# Substitutions in an antibody Fv against ABC-three component system middle component 6

The target is ABC-three component system middle component 6, from Pseudomonadaceae.

Target sequence (residues cited without a prefix): MSMLTLDSDPVLNPVNIGAELISFMLSKESNRFQLDDLYRFVQGRFSVSYDVFAYTMDWLYLIGAVDMDERGVVQYAP

Starting Fv (heavy chain H: and light chain L:, each numbered sequentially): VH: EVQLVQSGAEVKKPGESLKISCKGSGYDFTSSLIGWVRQMPGKGLEWMGLIYLIISGIEYSPSFQGQVTISADKSITTAYLQWSSLKASDTAMYYCARLESDGGLRVRSWGQGTLVTVSS VL: DIVMTQTPLSSPVTLGQPASISCRSSQSLTDFDGLVHLSWLQQRPGQPPRLLIYEGSNRVSGVPDRFSGSGAGTDFTLKISRVEAEDVGVYYCMQNVLTDITFGGGTKVEIK

All structures and effects on binding described here are predicted by computation, and none has been measured in a lab.

## H:Y52G

Replacing H:Y52 in CDR-H2 with glycine is expected to reduce affinity sharply. The tyrosine rests against A19 and I22 on a target helix, and without it the model cannot place the Fv reliably. An aromatic ring can cover a broad nonpolar surface, so the likely problem is that glycine leaves this patch unfilled. The starting Fv remains the working design.

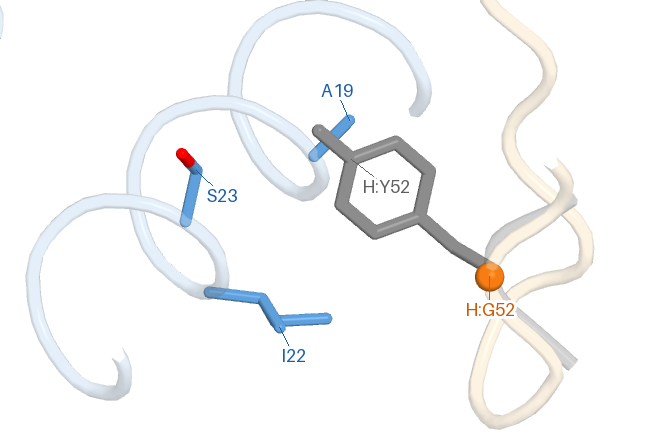
H:Y52G laid onto the earlier design's pose near A19, I22 and S23, with the old side chain in gray, the new residue in orange and target residues in blue. In every panel, a dashed line is a polar contact in that particular model; the description keeps to bonds found in a majority of the models.

## H:S101K

With lysine at H:101 in CDR-H3, the modelled interaction gets much stronger. The serine only leans on Y76. Lysine keeps that contact, adds packing against L26 and N31, and hydrogen-bonds to the backbone of M25, K28 and S30. A target helix ends and turns into a loop here, so the long side chain probably succeeds by delivering a positive amine to exposed carbonyl oxygens.

The surrounding interface adjusts too. H:L33 now meets L26, H:I55 reaches I63, and L:T99 hydrogen-bonds to S23. In exchange, the backbone hydrogen bonds from H:S31 to Y76 and from H:G104 to L26 disappear, as does the contact of H:L105 with S27. This mutant becomes the working design.

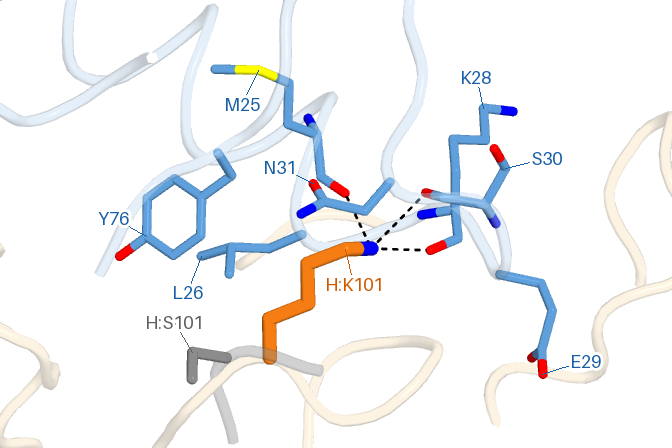
H:S101K with target residues M25, L26, K28, S30, N31 and Y76.

## H:L105G

The modelled interaction becomes far weaker when H:L105, also in CDR-H3, is changed to glycine. The leucine lies against L26, and the two residues share a hydrogen bond between their backbones. Glycine could make that bond in principle, yet the mutant has no dependable binding pose. This suggests that the side chain both supplies hydrophobic contact and holds the loop in position, and H:L105 stays.

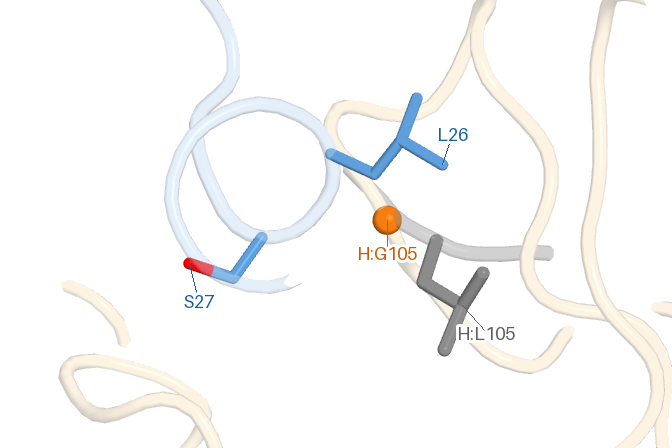
H:L105G beside target residues L26 and S27.

## H:G104N

Next door, H:G104N is expected to reduce affinity by a wide margin. The glycine only grazes L26, K28 and E29, and asparagine brushes the same residues plus S27 without gaining a firm contact. The contacts therefore do not explain the loss. The loop may need a backbone shape or a close approach that glycine allows, and the working design keeps it.

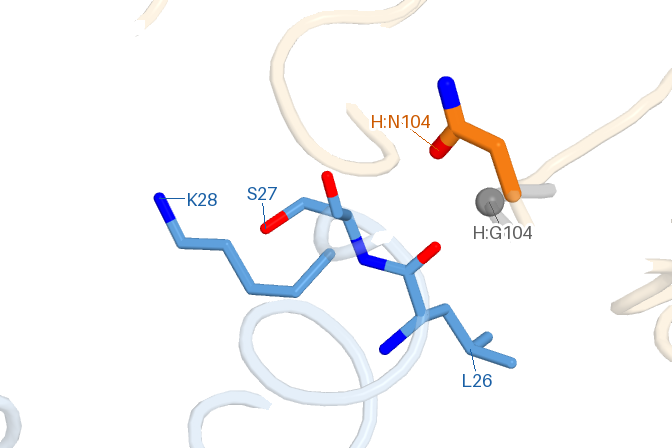
H:G104N with target residues L26, S27 and K28.

## H:K101Y

Tyrosine in place of H:K101 greatly weakens the modelled interaction. The lysine's bonds to the backbone of M25, K28 and S30 give way to a complex with no trustworthy arrangement. Tyrosine can donate a hydrogen bond, but its neutral, rigid ring is presumably a poor substitute for a flexible chain with a charged tip. Lysine is retained.

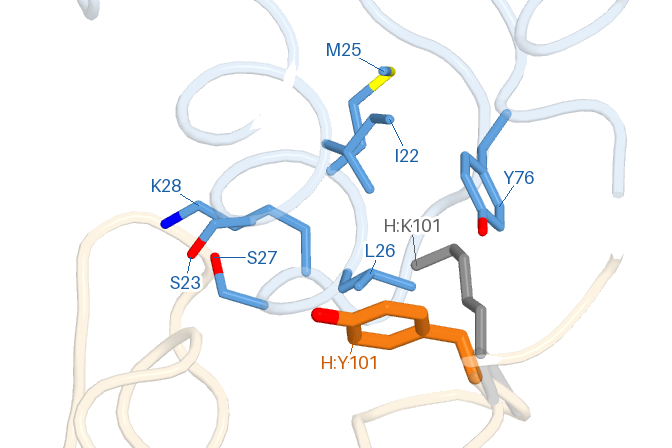
H:K101Y superimposed on the earlier design's pose, near M25, L26, K28 and Y76.

## L:F32S

In CDR-L1, L:F32S is expected to enhance affinity. The phenylalanine has no consistent contact with the target, while serine makes a glancing one with K28. So faint a contact hardly accounts for the gain. A plausible reading is that a small polar residue fits better between L:D31 and L:D33, in a loop facing the charged K28 and E29. The substitution joins H:S101K in the working design.

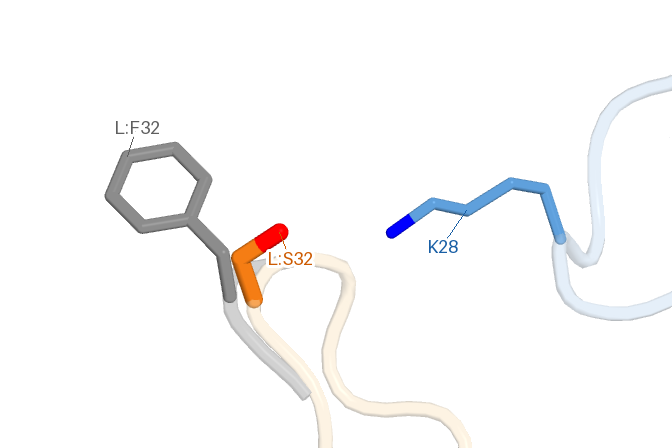
L:F32S next to target residue K28.

## H:E59L

Putting leucine at H:59 in CDR-H2 makes the modelled interaction much weaker. The glutamate has no steady partner in the working design, and in the starting Fv it even sits near the like-charged E20. Leucine does gain packing against A19 and E20, but H:K101 loses its contact with Y76 and L:L35 loses its contact with K28. The new packing may pull the Fv away from more valuable interactions, so the glutamate stays.

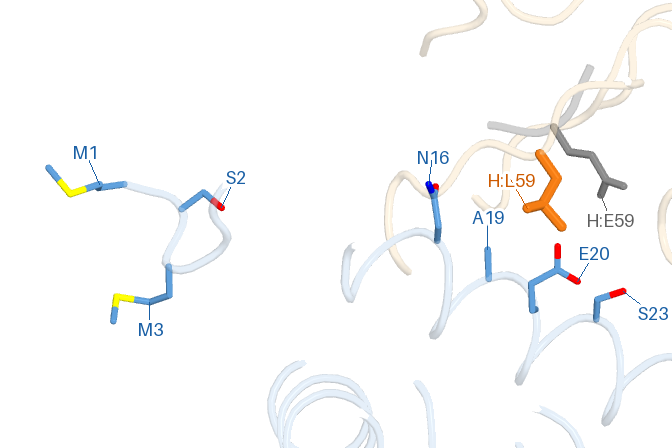
H:E59L with target residues including N16, A19, E20 and S23.

## H:E59M

Methionine at the same position is expected to reduce affinity, though less severely. It settles against A19, where glutamate makes no lasting contact, and no lost contact explains the decline. Both hydrophobic replacements add packing and still fare worse, which hints that a polar residue suits this edge of the interface or supports the Fv's own structure. The working design is unchanged.

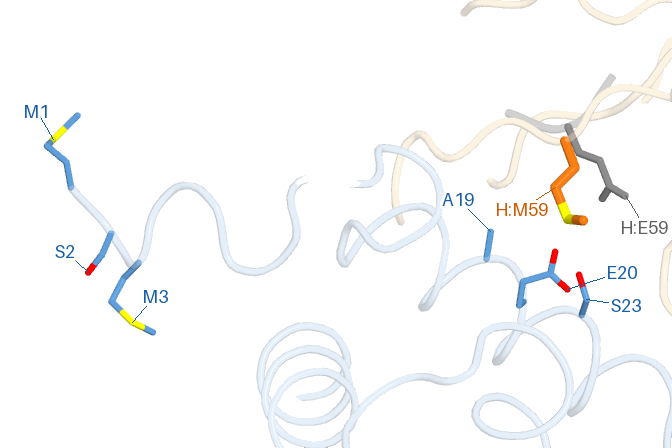
H:E59M with target residues including A19, E20 and S23.

## L:S32M

A large drop in predicted affinity follows from L:S32M. Serine only skims K28, yet with methionine the model finds no convincing placement for the Fv. Since both phenylalanine and methionine do worse than serine, the inference is that hydrophobic bulk is unwelcome at this point in CDR-L1. L:S32 is kept.

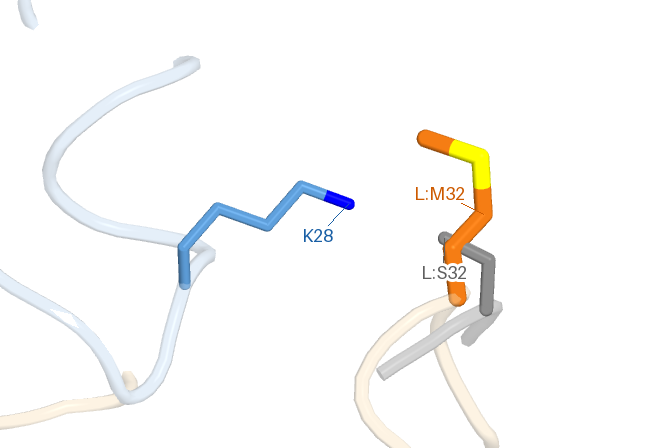
L:S32M overlaid on the earlier design's pose, beside K28.

## L:D33V

Swapping the neighbouring L:D33 for valine leaves the modelled interaction far weaker. The aspartate hydrogen-bonds to the backbone of E29, whereas the valine mutant has no well-defined pose. Valine's side chain cannot accept a hydrogen bond, and it also removes a negative charge near K28. Either loss could contribute, and the aspartate remains.

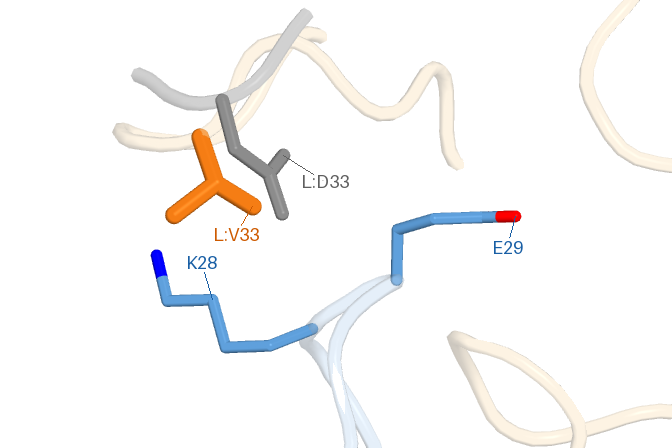
L:D33V placed on the earlier design's pose, with K28 and E29.

## H:S31D

In CDR-H1, H:S31D is expected to reduce affinity. Serine and aspartate both sit against P78, so the local contact survives, while L:L35 loses its packing on K28 elsewhere. P78 ends the modelled target chain, and an added negative charge may be unfavorable near its terminal carboxylate, although the contacts do not establish that. The substitution is not carried forward.

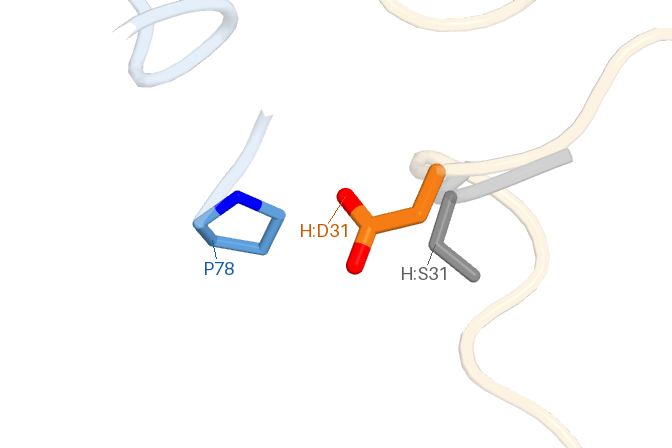
H:S31D beside target residue P78.

## H:S31G

Glycine at H:31 leaves predicted affinity essentially unchanged. The serine's packing on P78 fades to a light touch on Y76 and P78, apparently at little cost. Together with the aspartate result, this suggests that the serine side chain contributes little, although an unsuitable replacement can still hurt. The working design keeps serine.

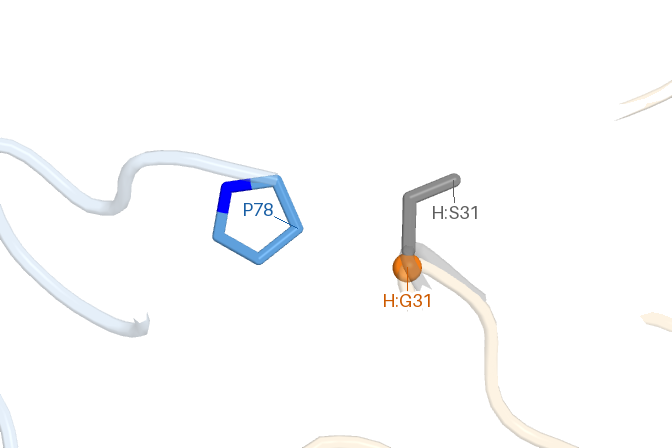
H:S31G beside target residue P78.

## H:K101W

The modelled interaction weakens drastically with tryptophan at H:101. Lysine bonds to the target backbone while lying against L26, N31 and Y76, but the tryptophan mutant cannot be positioned with any certainty. Serine, tyrosine and tryptophan all fall well short of lysine, so size alone is not enough. The site appears to favor reach, flexibility and positive charge together, and H:K101 stays.

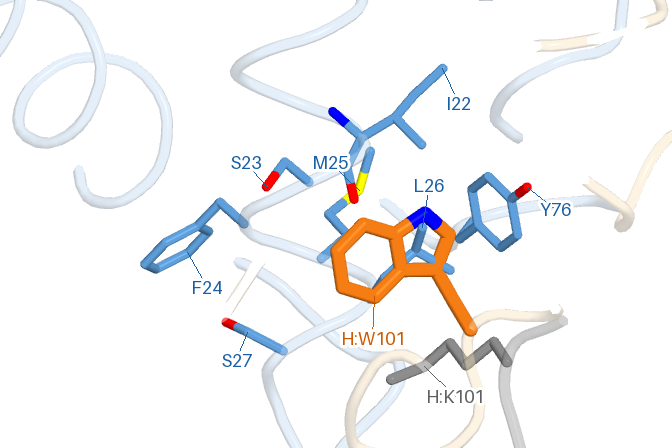
H:K101W laid onto the earlier design's pose, with target residues I22 through S27 and Y76.

## L:D100K

Reversing the charge at L:100 in CDR-L3, from aspartate to lysine, is expected to enhance affinity. The aspartate has no stable target contact, whereas lysine forms a salt bridge with E20. It also comes near the positive R45, but the attraction seems to outweigh that repulsion.

Elsewhere, L:S32 gains a hydrogen bond to K28 and L:T99 gives up its hydrogen bonding to S23, so the benefit may reflect more than the salt bridge. L:D100K is added to the working design.

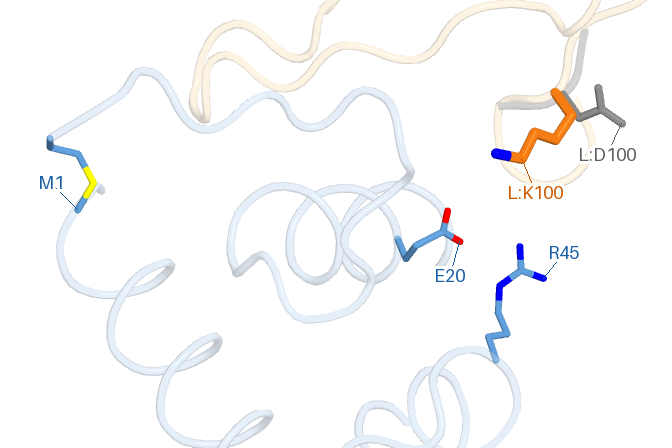
L:D100K with target residues M1, E20 and R45.

## H:I54W

Enlarging H:I54 in CDR-H2 to tryptophan makes the modelled interaction much weaker. Isoleucine nestles against A65 and P78, while tryptophan keeps A65 and trades P78 for G64 and Y76. On the light chain, L:L98 and L:T99 gain hydrogen bonds to S23, and L:S32 loses its bond to K28. These distant changes suggest that the large ring shifts the whole Fv, at a cost the new contacts do not repay. Isoleucine is retained.

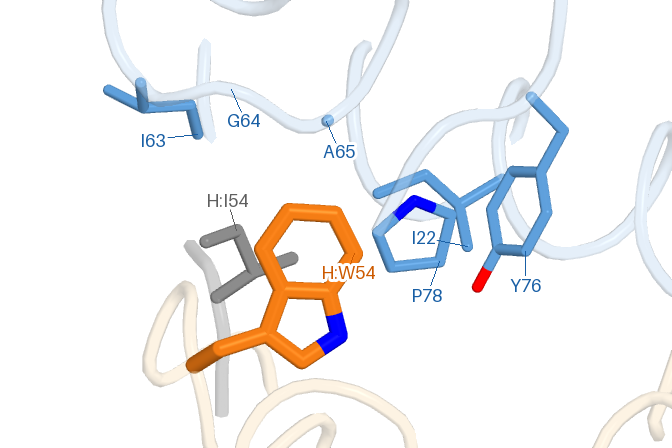
H:I54W among target residues I22, I63, G64, A65, Y76 and P78.

## H:S101K, L:F32S and L:D100K together

The best design of the series carries these three substitutions. Its predicted interaction is much stronger than that of the starting Fv, and its interface is modelled with confidence.

Final Fv: VH: EVQLVQSGAEVKKPGESLKISCKGSGYDFTSSLIGWVRQMPGKGLEWMGLIYLIISGIEYSPSFQGQVTISADKSITTAYLQWSSLKASDTAMYYCARLEKDGGLRVRSWGQGTLVTVSS VL: DIVMTQTPLSSPVTLGQPASISCRSSQSLTDSDGLVHLSWLQQRPGQPPRLLIYEGSNRVSGVPDRFSGSGAGTDFTLKISRVEAEDVGVYYCMQNVLTKITFGGGTKVEIK

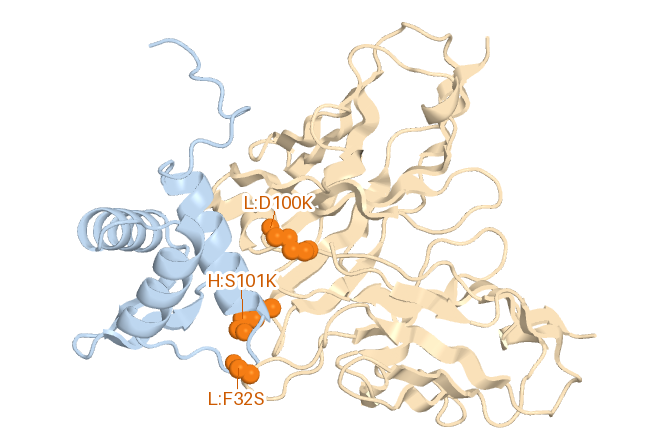
The whole final complex, with the target in pale blue, the Fv in pale orange and the side chains that differ from the start as orange spheres.

## What this target wants from a binder

The predictions favor a binder that grips the end of the target helix and the loop after it, from M25 to N31. Lysine at H:101 gives the largest gain, apparently by reaching the target's backbone oxygens. It works alongside a leucine at H:105 that lies against L26 and a glycine at H:104.

On the target's nonpolar surface, the models favor hydrophobic side chains of fitting size: H:Y52 against A19 and I22, and H:I54 against A65 and P78. H:I55 extends this patch to W59 and I63, although no mutant tests it. The light chain does best with polar partners for the target's charged residues. Aspartates at L:31 (also untested) and L:33 flank a small serine at L:32 around K28 and E29, and lysine at L:100 pairs with E20.

The predictions argue against aromatic rings at H:101, glycine at H:52 or H:105, asparagine at H:104, tryptophan at H:54 and aspartate at H:31. They also disfavor the hydrophobic residues tried at L:32, L:33 and H:59. As H:54 and H:59 show, a substitution can add local contacts and still lower predicted affinity, so each one needs to be judged across the whole interface.